# An antibody Fv against dUTP diphosphatase

The starting design is an antibody Fv that sits against a lysine- and arginine-rich face of a dUTP diphosphatase from the Terrabacteria group. The structures and binding effects described here are all model predictions, and experiments might show otherwise.

Target: MRKFEVIKAYLDQNIQKPKRSSKFSAGYDIESAEDLSIAPGEIKKVPTGLKVLMPNDEVLMIYPRSSLGIKKGLITSNAVGVVDSDYYNNLDNEGHLMIPLYNFSKEVVEIKKGERVAQGIFQKYFLTEDDEATEKRLGGFGSTGQ

Starting design: VH: QVQLQESGPGLVAPSQSLSITCTVSGFSLTSYQVNWVRQPPGKGLEWLGMILSPGGTGYNSALKSRLSISKDNSKSQVFLKMNSLHTDDTARYYCARELFEALDYWGQGTTLTVSS VL: DIVLTQSPASLSASVGETVTITCRASGNIFDDLAWYQQKQGKSPQLLVYYADVLADGVPSRFSGSGSGTQYSLKINSLQPEDFGSYYCQHSHDDSYTFGGGTKLEIK

Numbering runs sequentially along each chain and follows no antibody scheme. The two chains meet around target K71, in a helical stretch: heavy E98 forms a salt bridge with it, heavy L52 packs against it, and light Y96 and the backbone of light S91 hydrogen-bond to it. Nearby, heavy E101 and light D32 pair with target R65. Heavy F100 rests on a target loop at K112, G114 and E115, and light Y50 meets the same loop at R116. Light F30 and D31 lie against target S21, while light D52 pairs with target K19.

Each variant is compared with its parent sequence, the best design up to that point.

## The heavy-chain loops

The heavy Q33E/F100H variant may well bind far less tightly than the parent sequence, by prediction. Heavy Q33 only grazes target K71 and K72, whereas heavy F100 lies across target K112, G114 and E115. A smaller, more polar histidine may cover that loop poorly, but the variant cannot be placed with confidence, and the two replacements cannot be separated.

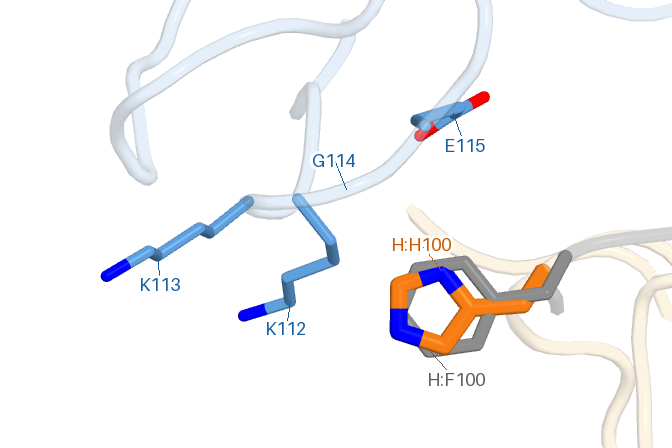
Heavy F100H beside target K112, K113, G114 and E115, with the old side chain in gray, the new one in orange and target residues in blue. Dashes in these pictures mark polar contacts in a single prediction; a bond that most other predictions lack is treated as absent in the text.

With heavy Y32N/F100T in place, the binder is predicted to bind much worse. Heavy Y32 makes only glancing contact with target E110 and K112, next to the patch under heavy F100. Both aromatic rings give way to short polar side chains, which offer little surface for packing. No reliable complex emerges, and either replacement could be responsible.

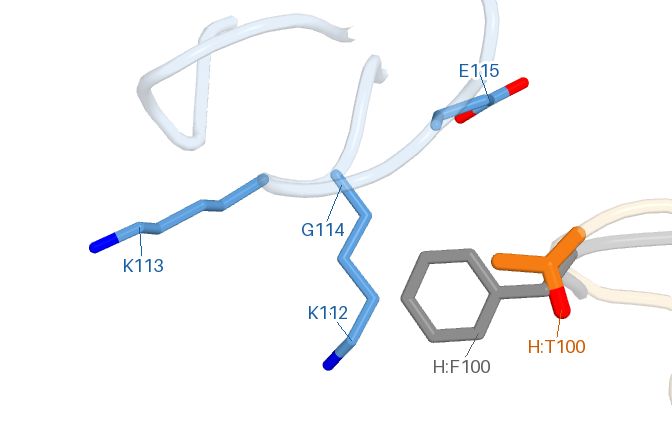
Heavy F100T with target residues K112 to E115.

The binder with heavy P54V should, in the model, bind about as avidly as the parent sequence. The proline packs against target K72 and S105, and the valine against target K71 and K72, while light Y96 loses its packing on target K71. One small nonpolar side chain seems able to stand in for another here. With nothing gained, the proline stays.

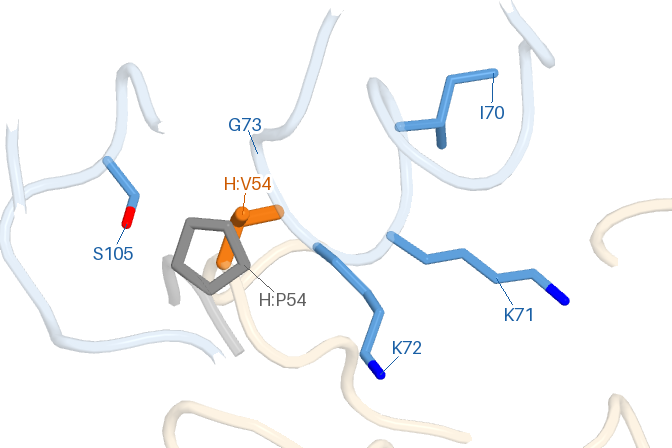
Heavy P54V near target I70, K71, K72 and S105.

The heavy F100L variant's predicted engagement with the target fades sharply. This replacement stands alone, and it is enough to leave the Fv without a convincing placement. Leucine is still hydrophobic, so I infer that the patch at target K112, G114 and E115 needs the breadth and flatness of the phenyl ring. Glycine leaves the backbone exposed, and a ring can lie well against such a surface.

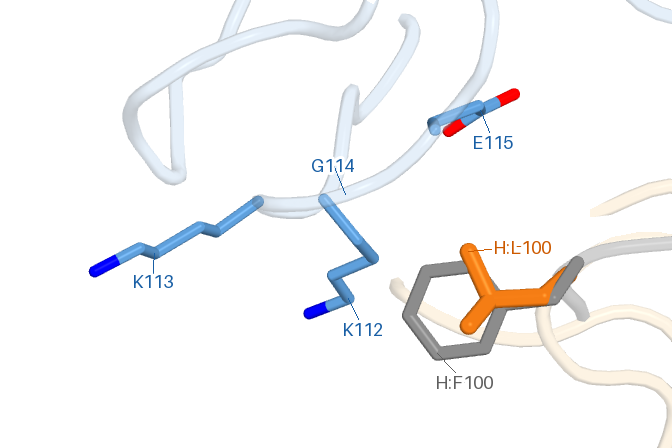
Heavy F100L against the target loop from K112 to E115.

## Light CDR1 and CDR3

In the light F30D/D93E variant, the computed bond with the target is stronger than in the parent sequence. Light F30 packs on target S21, whereas the aspartate just brushes S21 and R116. Light D93 skims target K71, and the longer glutamate skims S66 as well. The clearest gain is elsewhere, a salt bridge from heavy E101 to target K71. Extra negative charge may suit this basic face, although the slight local contacts do not say which replacement helps. Both are carried forward in the new parent sequence.

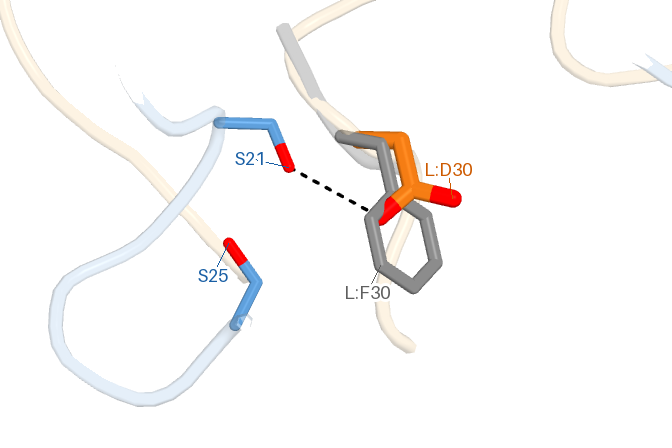
Light F30D beside target S21 and S25.

## Heavy CDR2 and CDR3

With heavy P54V/F100L introduced, the predicted affinity falls steeply. In the parent sequence, heavy P54 rests on target K72 and S105 and heavy F100 on the loop around target G114; the variant has no dependable binding geometry. Given how each replacement behaves separately, the leucine is the likely cause.

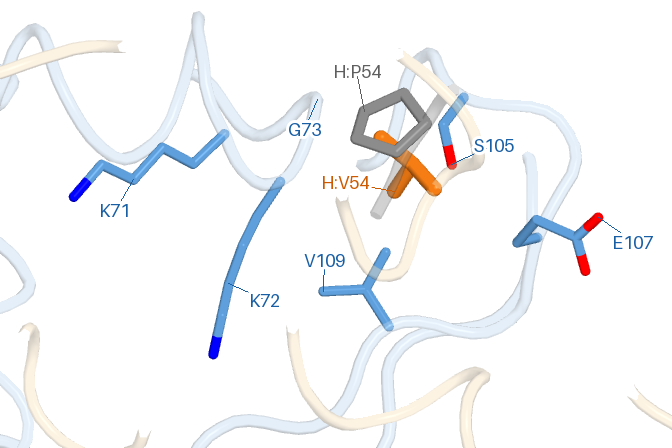
Heavy P54V among target K71, K72, S105, E107 and V109.

Taken alone on this parent sequence, heavy F100L is again expected to bind far less tightly. The ring's packing on target K112, G114 and E115 gives way to an uncertain arrangement of the whole complex. The light-chain replacements apparently cannot make up for its absence.

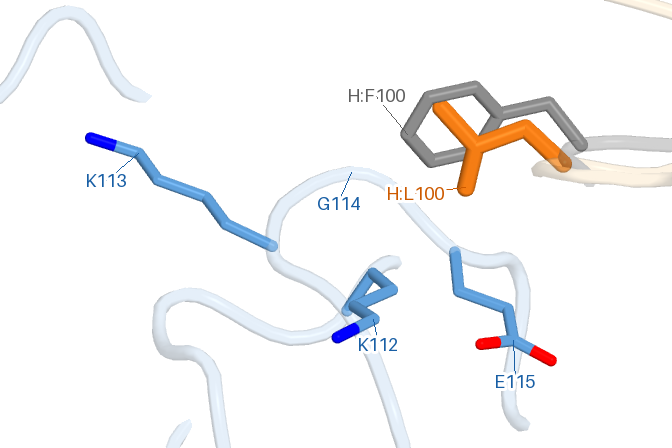
Heavy F100L alongside target K112, K113, G114 and E115.

With only heavy P54V in place, the binder plausibly binds about the same in the model. Valine keeps the proline's packing on target K72 and S105. Heavy S53 gains a hydrogen bond to the backbone of target K71, while heavy Y32 loses one to target K112. These shifts may roughly cancel, and the parent sequence is unchanged.

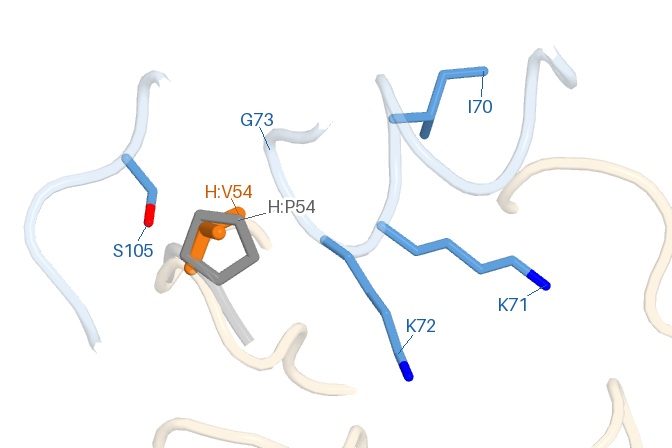
Heavy P54V with target I70 to G73 and S105.

## Around target S21 and the K71 helix

The binder with heavy F100A and light D31L/S91I is predicted to bind far less avidly than the parent sequence. Before the replacements, heavy F100 covers its loop, light D31 packs on target S21, and the backbone of light S91 bonds to target K71. Afterwards there is no trustworthy complex to inspect. Cutting the phenyl ring back to a methyl group could account for this, so the variant says little about the two light-chain positions.

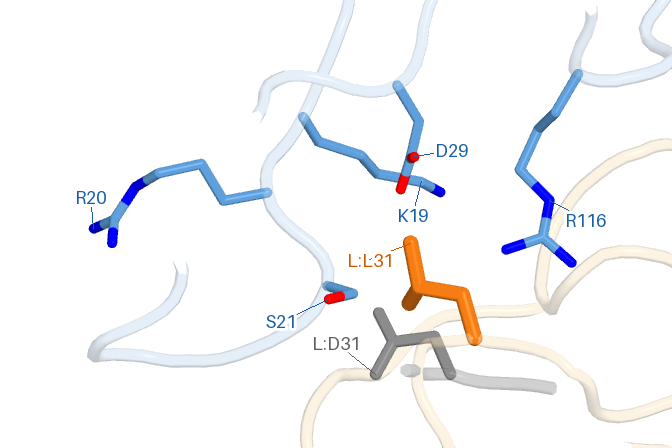
Light D31L near target K19, R20, S21, D29 and R116.

For heavy Q33H with light D52F/S91A, modelled engagement with the target intensifies. The histidine packs on target K71 and K72, which the glutamine hardly reaches. Light 52 trades its salt bridge with target K19 for packing on target S21. Light A91 keeps the hydrogen bond to target K71, since a backbone bond needs no serine hydroxyl.

Around them, heavy Y32 settles onto target K112, light D30 pairs with target R65 and light D31 bonds to target S21, while heavy E101 loses a hydrogen bond to target S67. The added ring packing may outweigh an exposed salt bridge, but no single replacement can take the credit. All three enter the parent sequence.

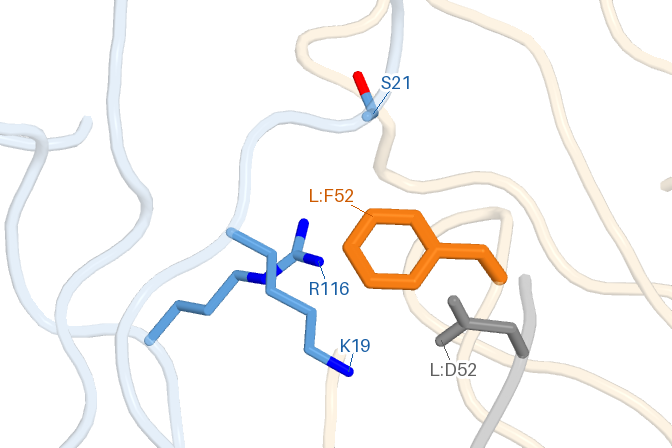
Light D52F with target K19, S21 and R116.

In the heavy Y32R/L52F variant, the predicted bond with the target is much weaker than in the parent sequence. Heavy Y32 both packs on and hydrogen-bonds to target K112, and heavy L52 packs on target K71. Arginine would bring a positive charge up to a lysine, and phenylalanine could crowd the helix. Both explanations are conjecture, because the variant finds no well-defined position.

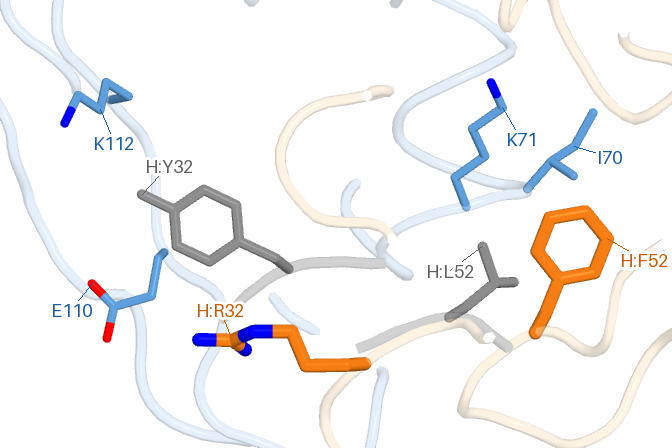
Heavy L52F and Y32R with target I70, K71, E110 and K112.

With light D31G introduced, the computed affinity rises. The aspartate hydrogen-bonds to target S21 but also sits close to the like charge of target D29. Glycine only skirts target S21 and R116, and light G66, in the framework, gains a backbone-to-backbone hydrogen bond with target K23. The variant gives up the salt bridge from light D30 to target R65, along with hydrogen bonds from light D32 to target S67 and from light S67 to target S22. Relief of repulsion, perhaps with more freedom for the loop to settle, seems to be worth those losses. The glycine joins the parent sequence.

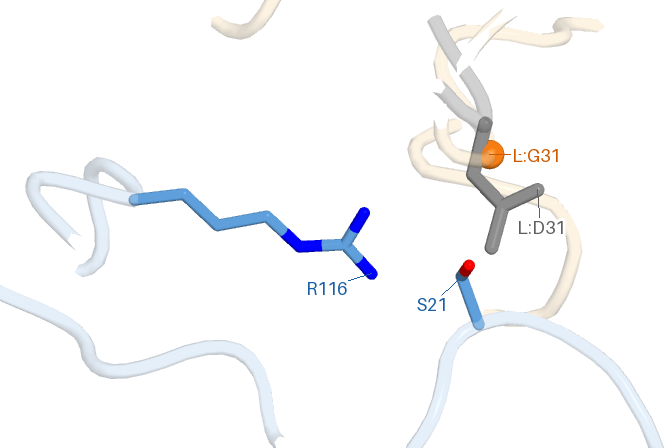
Light D31G next to target S21 and R116.

The light G31N/F52T variant is expected to bind less tightly than the parent sequence. Asparagine makes the same faint contacts as glycine with target S21 and R116. Light F52 by now packs on target K19, and threonine makes no lasting contact in its place.

Heavy E101 and the backbone of light D30 pick up target R116, and light D30 regains target R65. Against that, the backbone bonds from light Y50 to target R116 and from light G66 to target K23 disappear, as does the packing of light E93 on target S66. The new salt bridges apparently do not compensate, though the loss cannot be assigned to either replacement.

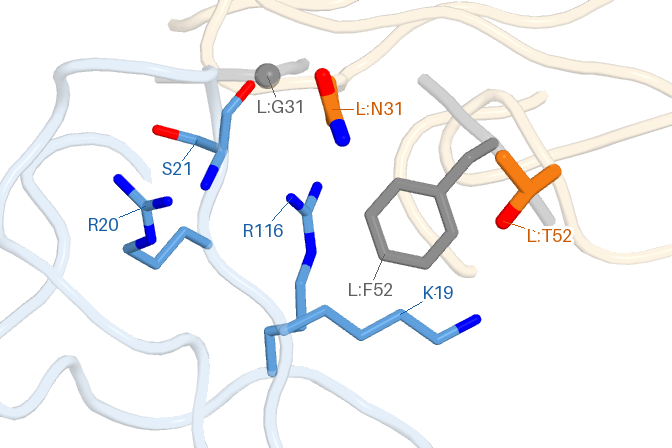
Light F52T and G31N with target K19, R20, S21 and R116.

With heavy Y32E and light H92Q/E93R in place, the binder is predicted to bind far worse. Heavy Y32 packs on target K112, and light H92 is only marginally in touch with target S66 and S67. Light E93 is well seated in the parent sequence, hydrogen-bonding to target S66, packing on S66 and I70, and bonding through its backbone to S67. Reversing its charge near target R65 and K71 is a plausible cause, as is losing the tyrosine ring, but the complex is too uncertain to decide.

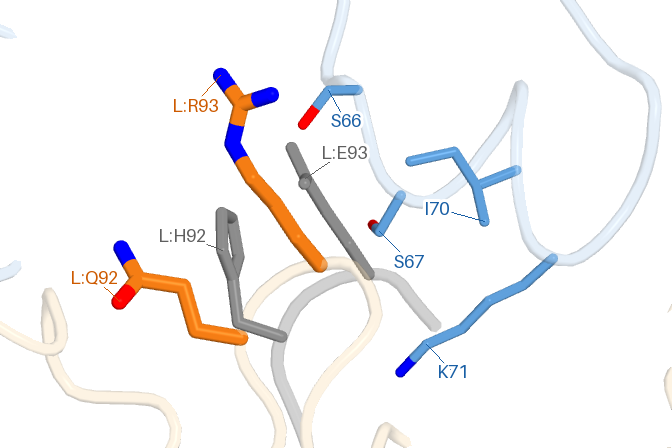
Light E93R and H92Q beside target S66, S67, I70 and K71.

## The contacts with target K72 and R116

The binder with heavy H33E should bind less avidly than the parent sequence, according to the model. Histidine packs on target K72, while glutamate scarcely meets it and forms no salt bridge. Glutamine also makes little contact from here, which suggests that a ring lying against the lysine is more useful than an opposite charge nearby.

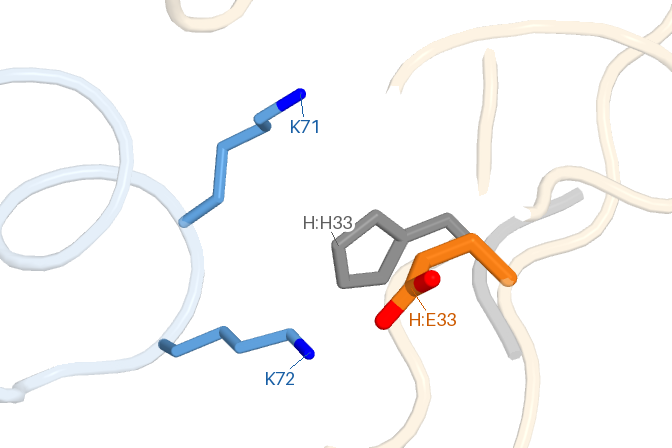
Heavy H33E next to target K71 and K72.

The light Y50W variant's computed engagement with the target drops a long way. Tyrosine packs on target R116 and hydrogen-bonds to its backbone, while its own backbone also bonds to that arginine. Tryptophan packs on target E115 and R116 but keeps neither hydrogen bond. The bulkier ring, lacking the hydroxyl, probably cannot reproduce the tyrosine's fit.

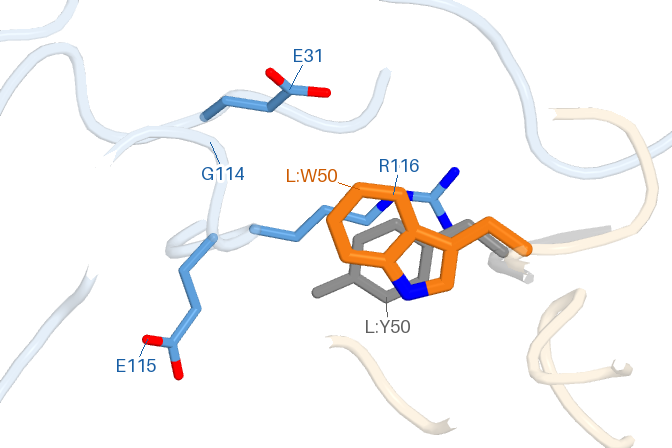
Light Y50W with target E31, G114, E115 and R116.

## What this target wants

The best design overall carries heavy Q33H and light F30D/D31G/D52F/S91A/D93E. It is predicted to bind far better than the starting design, although its modelled interface is only moderately certain.

Final design: VH: QVQLQESGPGLVAPSQSLSITCTVSGFSLTSYHVNWVRQPPGKGLEWLGMILSPGGTGYNSALKSRLSISKDNSKSQVFLKMNSLHTDDTARYYCARELFEALDYWGQGTTLTVSS VL: DIVLTQSPASLSASVGETVTITCRASGNIDGDLAWYQQKQGKSPQLLVYYAFVLADGVPSRFSGSGSGTQYSLKINSLQPEDFGSYYCQHAHEDSYTFGGGTKLEIK

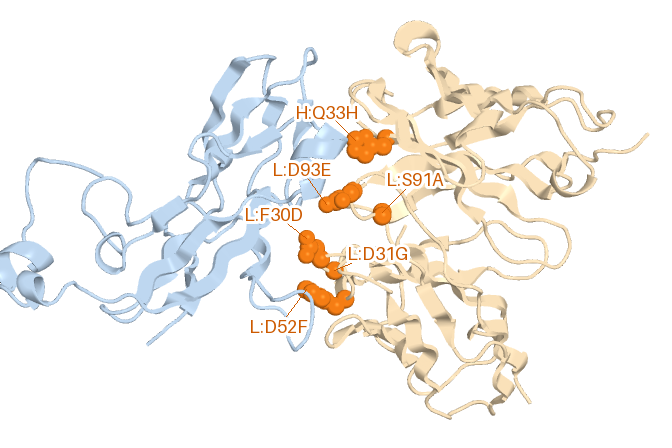
The whole final complex, with the target in pale blue, the binder in pale orange and side chains that differ from the start as orange spheres.

The predictions favor rings laid against the target's loops and long basic side chains. The clearest cases are phenylalanine at heavy 100, over target K112, G114 and E115, and tyrosine at light 50, bonded to target R116. Histidine is preferred to glutamate at heavy 33, on target K72. Heavy Y32 on target K112 and light F52 on target K19 fit the same pattern, though neither is varied alone.

The favored design also keeps acids where they have definite partners: heavy E98 and E101 at target K71, heavy E101 and light D32 at target R65, and light E93 at target S66. Of these positions only light 93 is varied, and always in combination. Glycine is favored over aspartate at light 31, near target D29. Heavy 54 accepts proline or valine, and alanine at light 91 preserves the backbone bond to target K71.

The predictions argue against shrinking heavy F100, exchanging light Y50 for tryptophan and, more tentatively, adding arginine opposite this basic face. Nor do they favor acids everywhere: a carboxylate appears to be a poor choice where it displaces a well-packed ring or faces one of the target's own acids.